The target is the SiaC family regulatory phosphoprotein domain-containing protein from Crocinitomicaceae bacterium.

Target sequence: MENLSIENTKSTPKVIGNTESCSLIMSGNLFPENSIIFFKPIYNWITELSKNRDQFELEFELNYISSSSVIQILKAMQLVEELYPTEKIKFKWKYEVDDEDIQKLGEEFEKLTKSSMDLIEVDC

Starting binder, a minibinder of 64 residues: SSEEREEEAVRRLEEAMEEAVEEAKRRGISIAEQAAEAYEALKREGLLTIDPTVLLRVLRRVQR

In silico complex, binder last:
């Protein structure tokens, strides 16, 4: 299977899925007009990778997140937990120190997941 | 007041998500899938600007 590469736009993030490192990184702004449609290729990629790999790292470095996209992020995390062994999953949530809203979202996601999550403060 | 509007929006959200759980069971699809569609419908009605953190807490409660 191939790597996943989605170019960023003003309202949608860059997405890089790497089959060798078993990782997906989403960075930028996340307020697409239709969050369900935007996430569909991401879910398909995560699912397809799980057929041959048993570890996964999911990383977010987002500047802005619409409420509908929050549901899709949760669905992505739950999908990963459904398909991969809990002990081989890593979630990474990056936030700038002055972005209290993004930090709080990461803290809520940590409460909702069973797998290891790193809440990572980045340079501001 | 804005506090009363926010409380009402949260109640409407909770009700819609609870209905989404029941509808997902009837359709045999995932709760998260039905919930996402239900939330988009509320947005189209123009009724909700919900704090994303509050939304996550509601979704956690209804997915038990």

Every structure and every effect described here was computed, each effect by comparing a structure prediction model's view of the interface before and after a change; nothing was measured in the laboratory.

The first mutant carries S30→L, in the loop just before the binder's second helix. It is a far better predicted binder than the starting design and becomes the current lead. S30 has no lasting contact with the target. L30 reaches across to the target's Q78, L79 and E82, and nearby the backbone of the binder's A32 gains a hydrogen bond to Q78. A likely reason is that a larger, greasy side chain can cover L79, which a small polar serine leaves exposed.

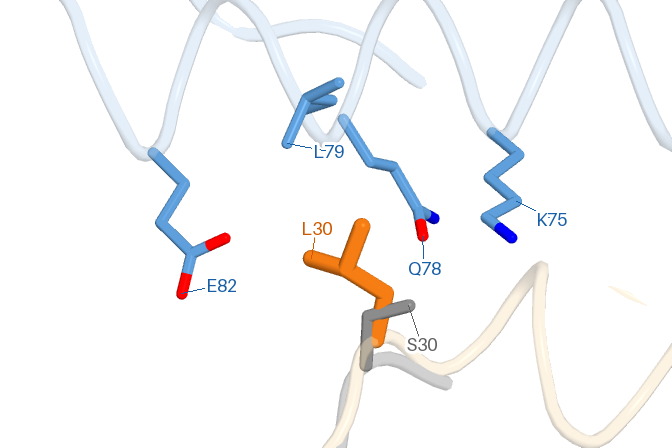
Close-up of S30→L, with the old binder laid onto the new pose: old side chain gray, new one orange, and target residues K75, Q78, L79 and E82 blue. Each close-up shows one of several predicted models, with close polar atoms joined by dashes; only those that persist from model to model count as bonds in the text.

L56→V, on the binder's third helix, gives a far poorer predicted binder, so the lead stands. L56 sits against the target's V70, E108, F109 and L112. V56 keeps E108 and F109 and picks up L105, but loses V70 and L112. Valine is the smaller side chain, and it probably fills this greasy patch less completely.

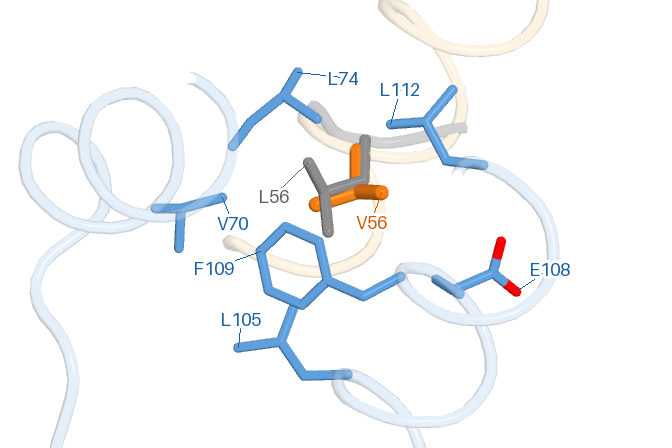
Close-up of L56→V, with target residues V70, L74, L105, E108, F109 and L112.

The next mutant replaces a small residue on the second helix, A32→K, and is a far poorer predicted binder; the lead is kept. A32 rests on the target's L74 and K75, while its backbone holds a hydrogen bond to Q78. With K32 the model no longer settles on a definite placement for the binder, so there are no new contacts to compare. The likely trouble is charge: a lysine here would bring a second positive group up to K75.

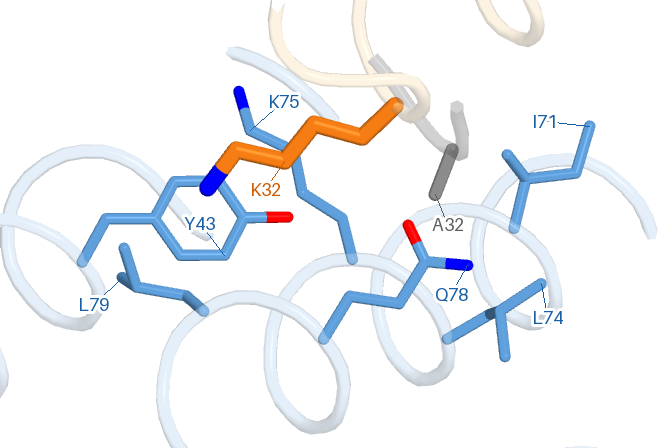
Close-up of A32→K, with the variant laid onto the earlier design's pose, and target residues Y43, I71, L74, K75, Q78 and L79.

I31→L exchanges one greasy side chain for another of equal size at the start of the second helix. The result is a far poorer predicted binder, and I31 stays. Both residues only graze the target's Q78. Elsewhere, the binder's Y39 loses its contact with S68 and the binder's R60 loses its salt bridge with E108. Those losses accompany the drop, but the contacts at position 31 do not explain it.

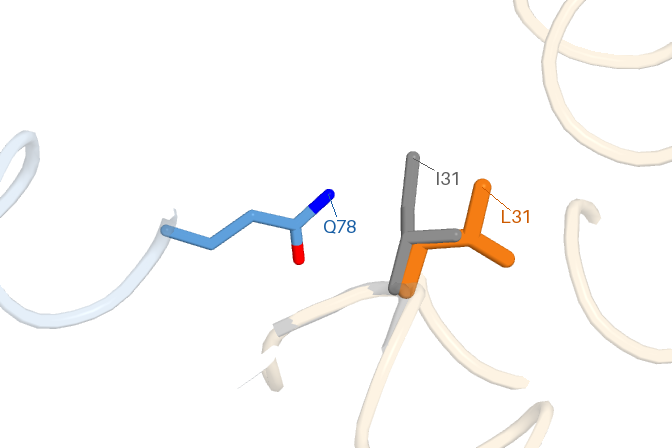
Close-up of I31→L, with target residue Q78.

The mutant A35→R/E40→Q/L59→I makes two replacements on the second helix and one on the third. It too is a far poorer predicted binder than the current lead, which remains in place. Before the change, A35 lightly touches the target's I71, E40 grazes S68, and L59 brushes L74 and L112. Afterwards the model finds no dependable placement. A long, charged arginine beside I71 is a plausible cause, but the three replacements were made together and the blame cannot be divided.

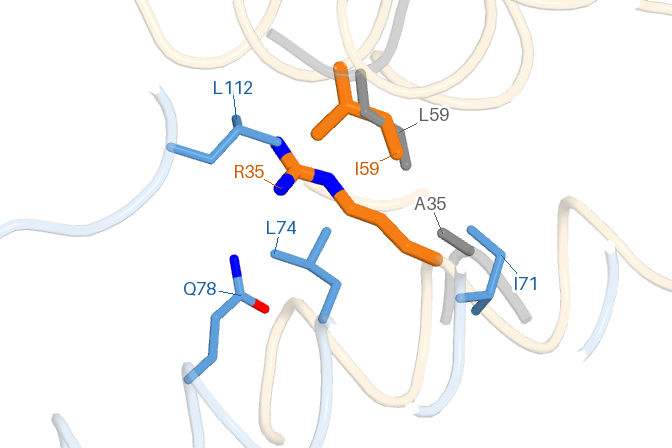
Close-up of L59→I and A35→R, with target residues I71, L74, Q78 and L112.

I50→A/T53→D/L55→V changes a loop residue and two residues of the third helix. This mutant is a far poorer predicted binder, and the lead does not change. In the lead, the backbone of I50 hydrogen-bonds to the target's S67, T53 lies against E108, and L55 covers I71. None of this can be traced in the mutant, whose position is unsettled. D53 would put a negative charge near the negative E108, which may well hurt, though the two trimmed greasy side chains could matter as much.

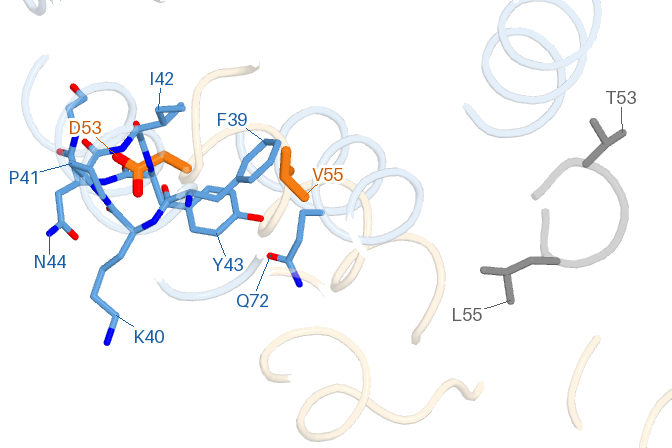
Close-up of T53→D and L55→V, with the variant laid onto the earlier design's pose, and target residues F39, K40, P41, I42, Y43, N44, W45 and Q72.

With A32→S/A35→I/Q63→N, two positions on the second helix and one on the third change at once. Again the mutant is a far poorer predicted binder, and the lead holds. A32 has the contacts with L74, K75 and Q78 already described; A35 only skims I71, and Q63 skims Q78 and L112. The model gives the mutant no settled pose, and from this trio alone no single replacement can be held responsible.

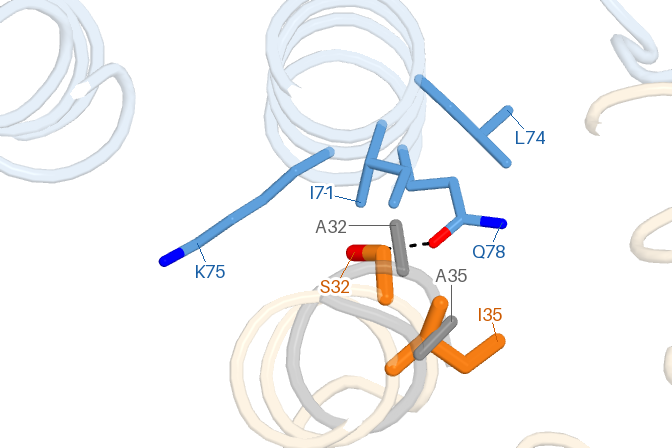
Close-up of A32→S and A35→I, with target residues I71, L74, K75 and Q78.

R57→Q, on the third helix, makes a poorer predicted binder, and R57 is retained. R57 lies along the target's E108 and forms a salt bridge with it. Q57 stays against E108 and still makes a hydrogen bond, but it carries no charge. The loss of attraction between opposite charges is the likely cost.

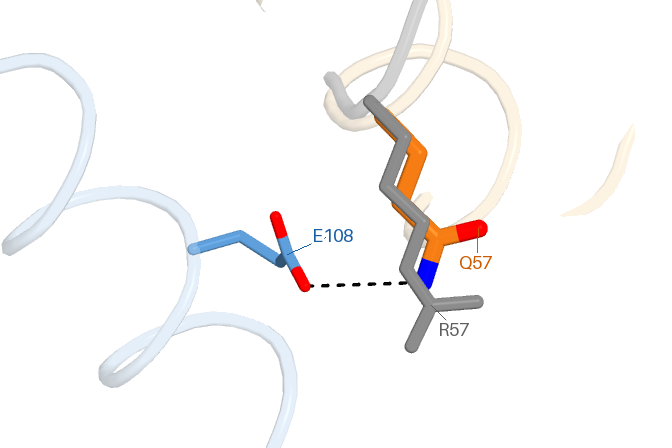
Close-up of R57→Q, with target residue E108.

A32→S now appears alone, and the mutant is a far poorer predicted binder than the lead, which keeps A32. S32 still touches K75 and has a hydrogen bond to Q78, but it gives up L74; away from the site, the binder's R60 loses its salt bridge with E108. Serine is barely larger than alanine, so polarity beside L74 is a likelier problem than bulk. This replacement is therefore damaging by itself. Here, however, the binder keeps a definite pose, so the unsettled placement of the earlier trio is not explained by S32 alone.

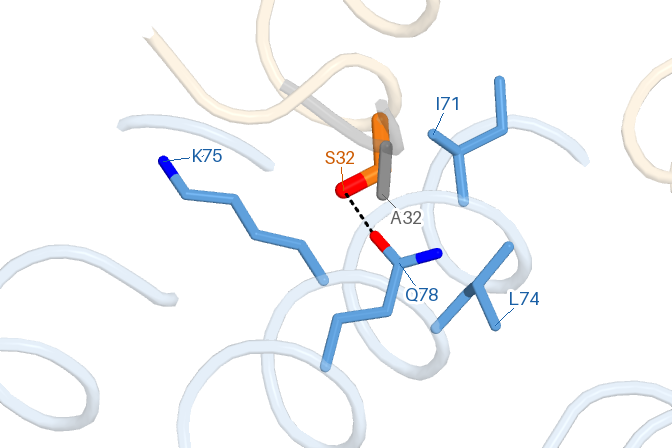
Close-up of A32→S, with target residues I71, L74, K75 and Q78.

One position along, E33→D keeps the negative charge but shortens the side chain. It yields a far poorer predicted binder, and E33 remains. Both residues lie against the target's K75 and form a salt bridge with it, so the listed contacts do not account for the size of the drop. The shorter reach of aspartate may make the pairing less favorable, but that is only a guess.

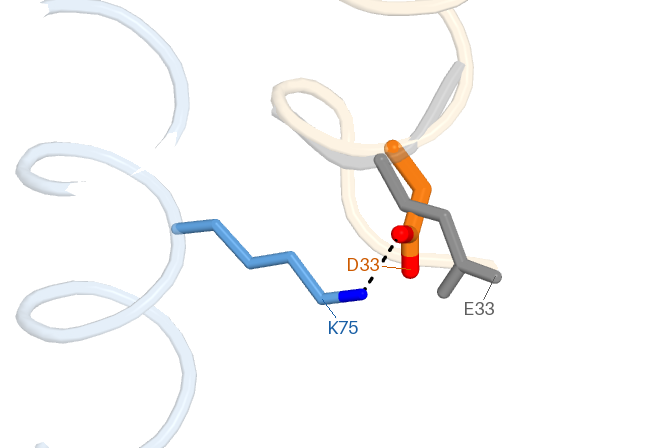
Close-up of E33→D, with target residue K75.

I31→F returns to the start of the second helix with a larger, aromatic side chain. This mutant is a better predicted binder and becomes the current lead. F31, like I31, only grazes Q78, and the binder's P52 even loses a contact with V70. The contacts therefore leave the gain unexplained, just as they left the drop with L31 unexplained.

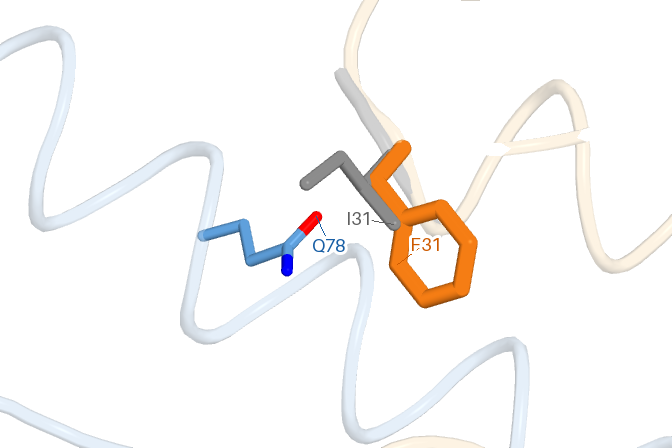
Close-up of I31→F, with target residue Q78.

E6→Y/T49→E/T53→L spreads three replacements over the first helix, a loop and the third helix. Together they give a better predicted binder, and all three are carried forward. Position 6 has no lasting contact with the target before or after. T49 has none either, while E49 just reaches S67. The clearest change is at position 53: T53 only brushes D101, K104, L105 and E108, whereas L53 lies firmly on K104 and L105. A greasy side chain suits L105, so L53 may contribute much of the gain, but it was not tested apart from the other two.

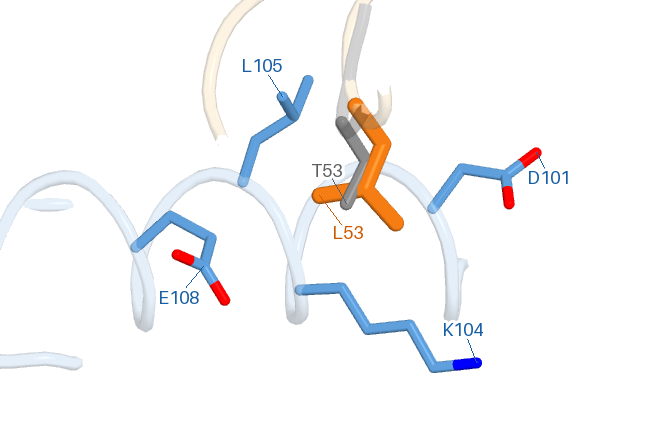
Close-up of T53→L, with target residues D101, K104, L105 and E108.

L56→I revisits the greasy patch under the third helix. The mutant is about as good a predicted binder as the lead, so L56 is kept. Both residues cover the same target residues: V70, L105, E108, F109 and L112. Isoleucine matches leucine in size where valine does not, which fits the idea that this patch needs a side chain large enough to fill it.

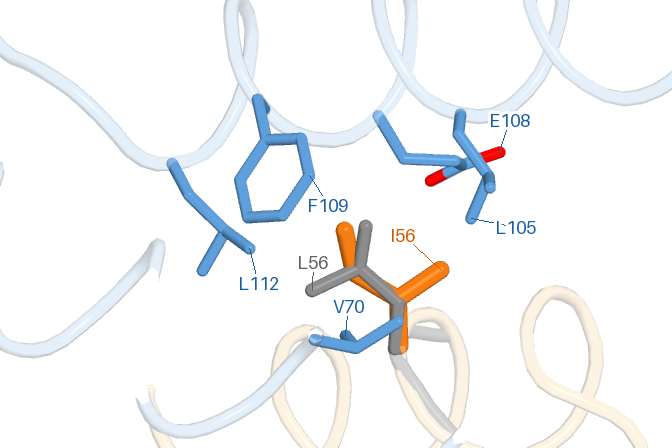
Close-up of L56→I, with target residues V70, L105, E108, F109 and L112.

A32→L tries a large greasy side chain where lysine and serine have already been tried. It is a poorer predicted binder, and the lead keeps its alanine. L32 lies on L74, K75 and Q78, but the backbone hydrogen bond to Q78 disappears. Its binder neighbors shift as well: L30 loses Q78 and L79, and E33 loses its packing against K75, while A36, L53 and L59 gain contacts with I36, E108 and I71 respectively. The added bulk probably crowds this spot, costing more than the new contacts return.

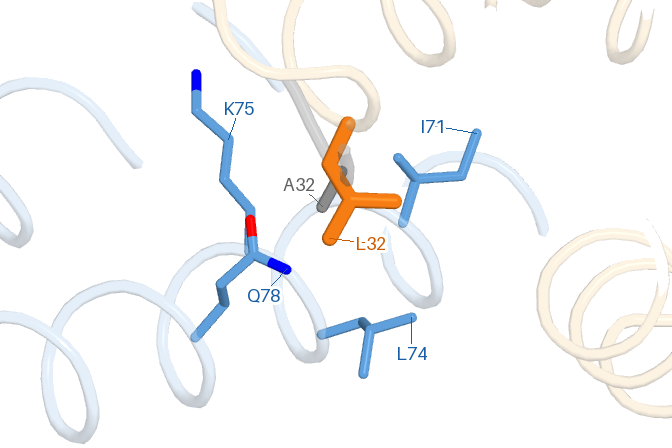
Close-up of A32→L, with target residues I71, L74, K75 and Q78.

In the loop before the second helix, L30→T gives a poorer predicted binder, and L30 stays. L30 covers the target's Q78 and L79; T30 leaves both and rests on E82 instead. Threonine is smaller and more polar, so it is probably a weaker partner for L79.

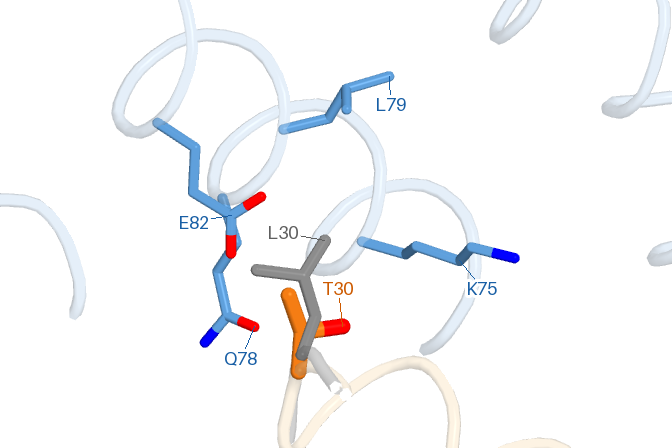
Close-up of L30→T, with target residues K75, Q78, L79 and E82.

R5→E reverses a charge on the first helix. The mutant is predicted to bind about as well as the lead, which is left unchanged. Neither R5 nor E5 has a lasting contact with the target, and that fits the lack of effect. The binder's L30 picks up a contact with E82, with no clear benefit.

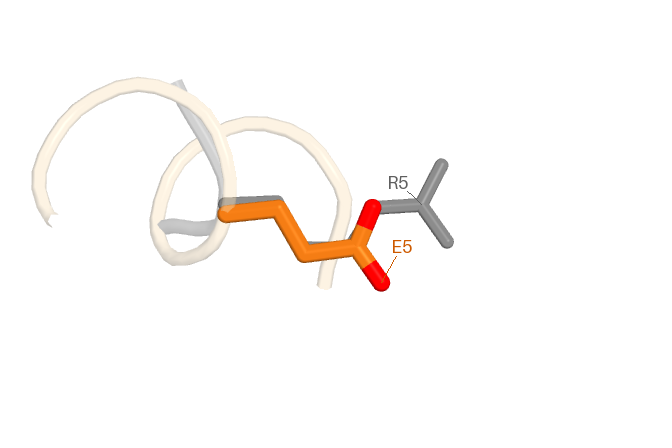
Close-up of R5→E, where no target residue is close enough to be drawn.

A36→R puts a long, charged side chain on the second helix. It is a far poorer predicted binder, and A36 is kept. A36 lightly touches the target's I71 and Q72; with R36 the model has no settled placement for the binder. An arginine is probably too bulky, and too charged beside I71, for a position that sits so close to the target.

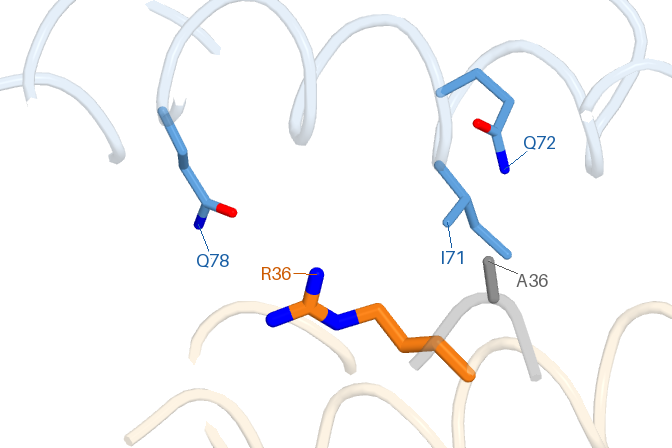
Close-up of A36→R, with target residues I71, Q72 and Q78.

The best design overall is thus the lead that carries S30→L, I31→F, E6→Y, T49→E and T53→L, and it is a far better predicted binder than the starting design.

Final binder sequence: SSEERYEEAVRRLEEAMEEAVEEAKRRGILFAEQAAEAYEALKREGLLEIDPLVLLRVLRRVQR

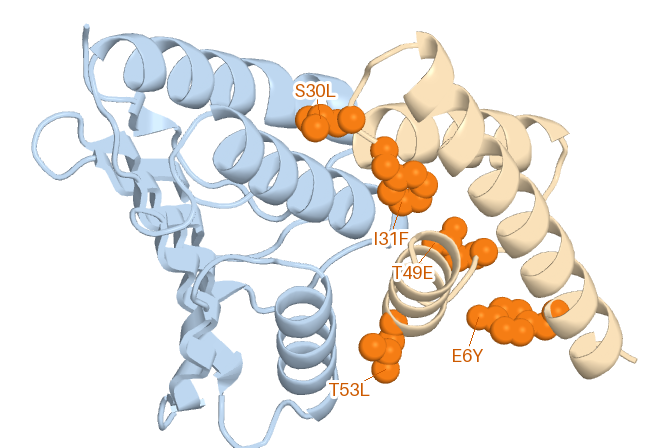
The whole final complex, with the target pale blue, the binder pale orange, and the side chains that differ from the start shown as orange spheres.

What this target wants, so far as the predictions show, is a greasy surface framed by well-placed charges. On the binder's third helix, position 56 is central: it favors leucine or isoleucine over V70, L105, F109 and L112, and valine falls short. Leucine at position 53 suits K104 and L105, although its benefit was seen only alongside two other replacements. In the loop, position 30 favors leucine against Q78 and L79, over both serine and threonine.

The second helix needs small residues where it runs close to the target. Position 32 favors alanine, since lysine, serine and leucine all do worse there, and position 36 does not tolerate arginine. Position 31 favors phenylalanine over isoleucine, and isoleucine over leucine, for reasons the contacts do not show.

Charge should be matched to the target's own. Glutamate at position 33 faces K75 and is preferred even to aspartate; arginine at position 57 pairs with E108 and is preferred to glutamine. R60 also pairs with E108, but it lies near the positive K111 and was never replaced, so its value is untested. So is that of Y39, which covers S67, S68 and I71, and of P52, on S67 and L105. I50 and L55, which also meet S67, were changed only in a group that failed, so their separate worth stays open.

The predictions favor avoiding positive charge near K75, bulk or polarity at position 32, and any shortening of the side chain at position 56. Changes far from the target, such as the one at position 5, can be expected to matter little.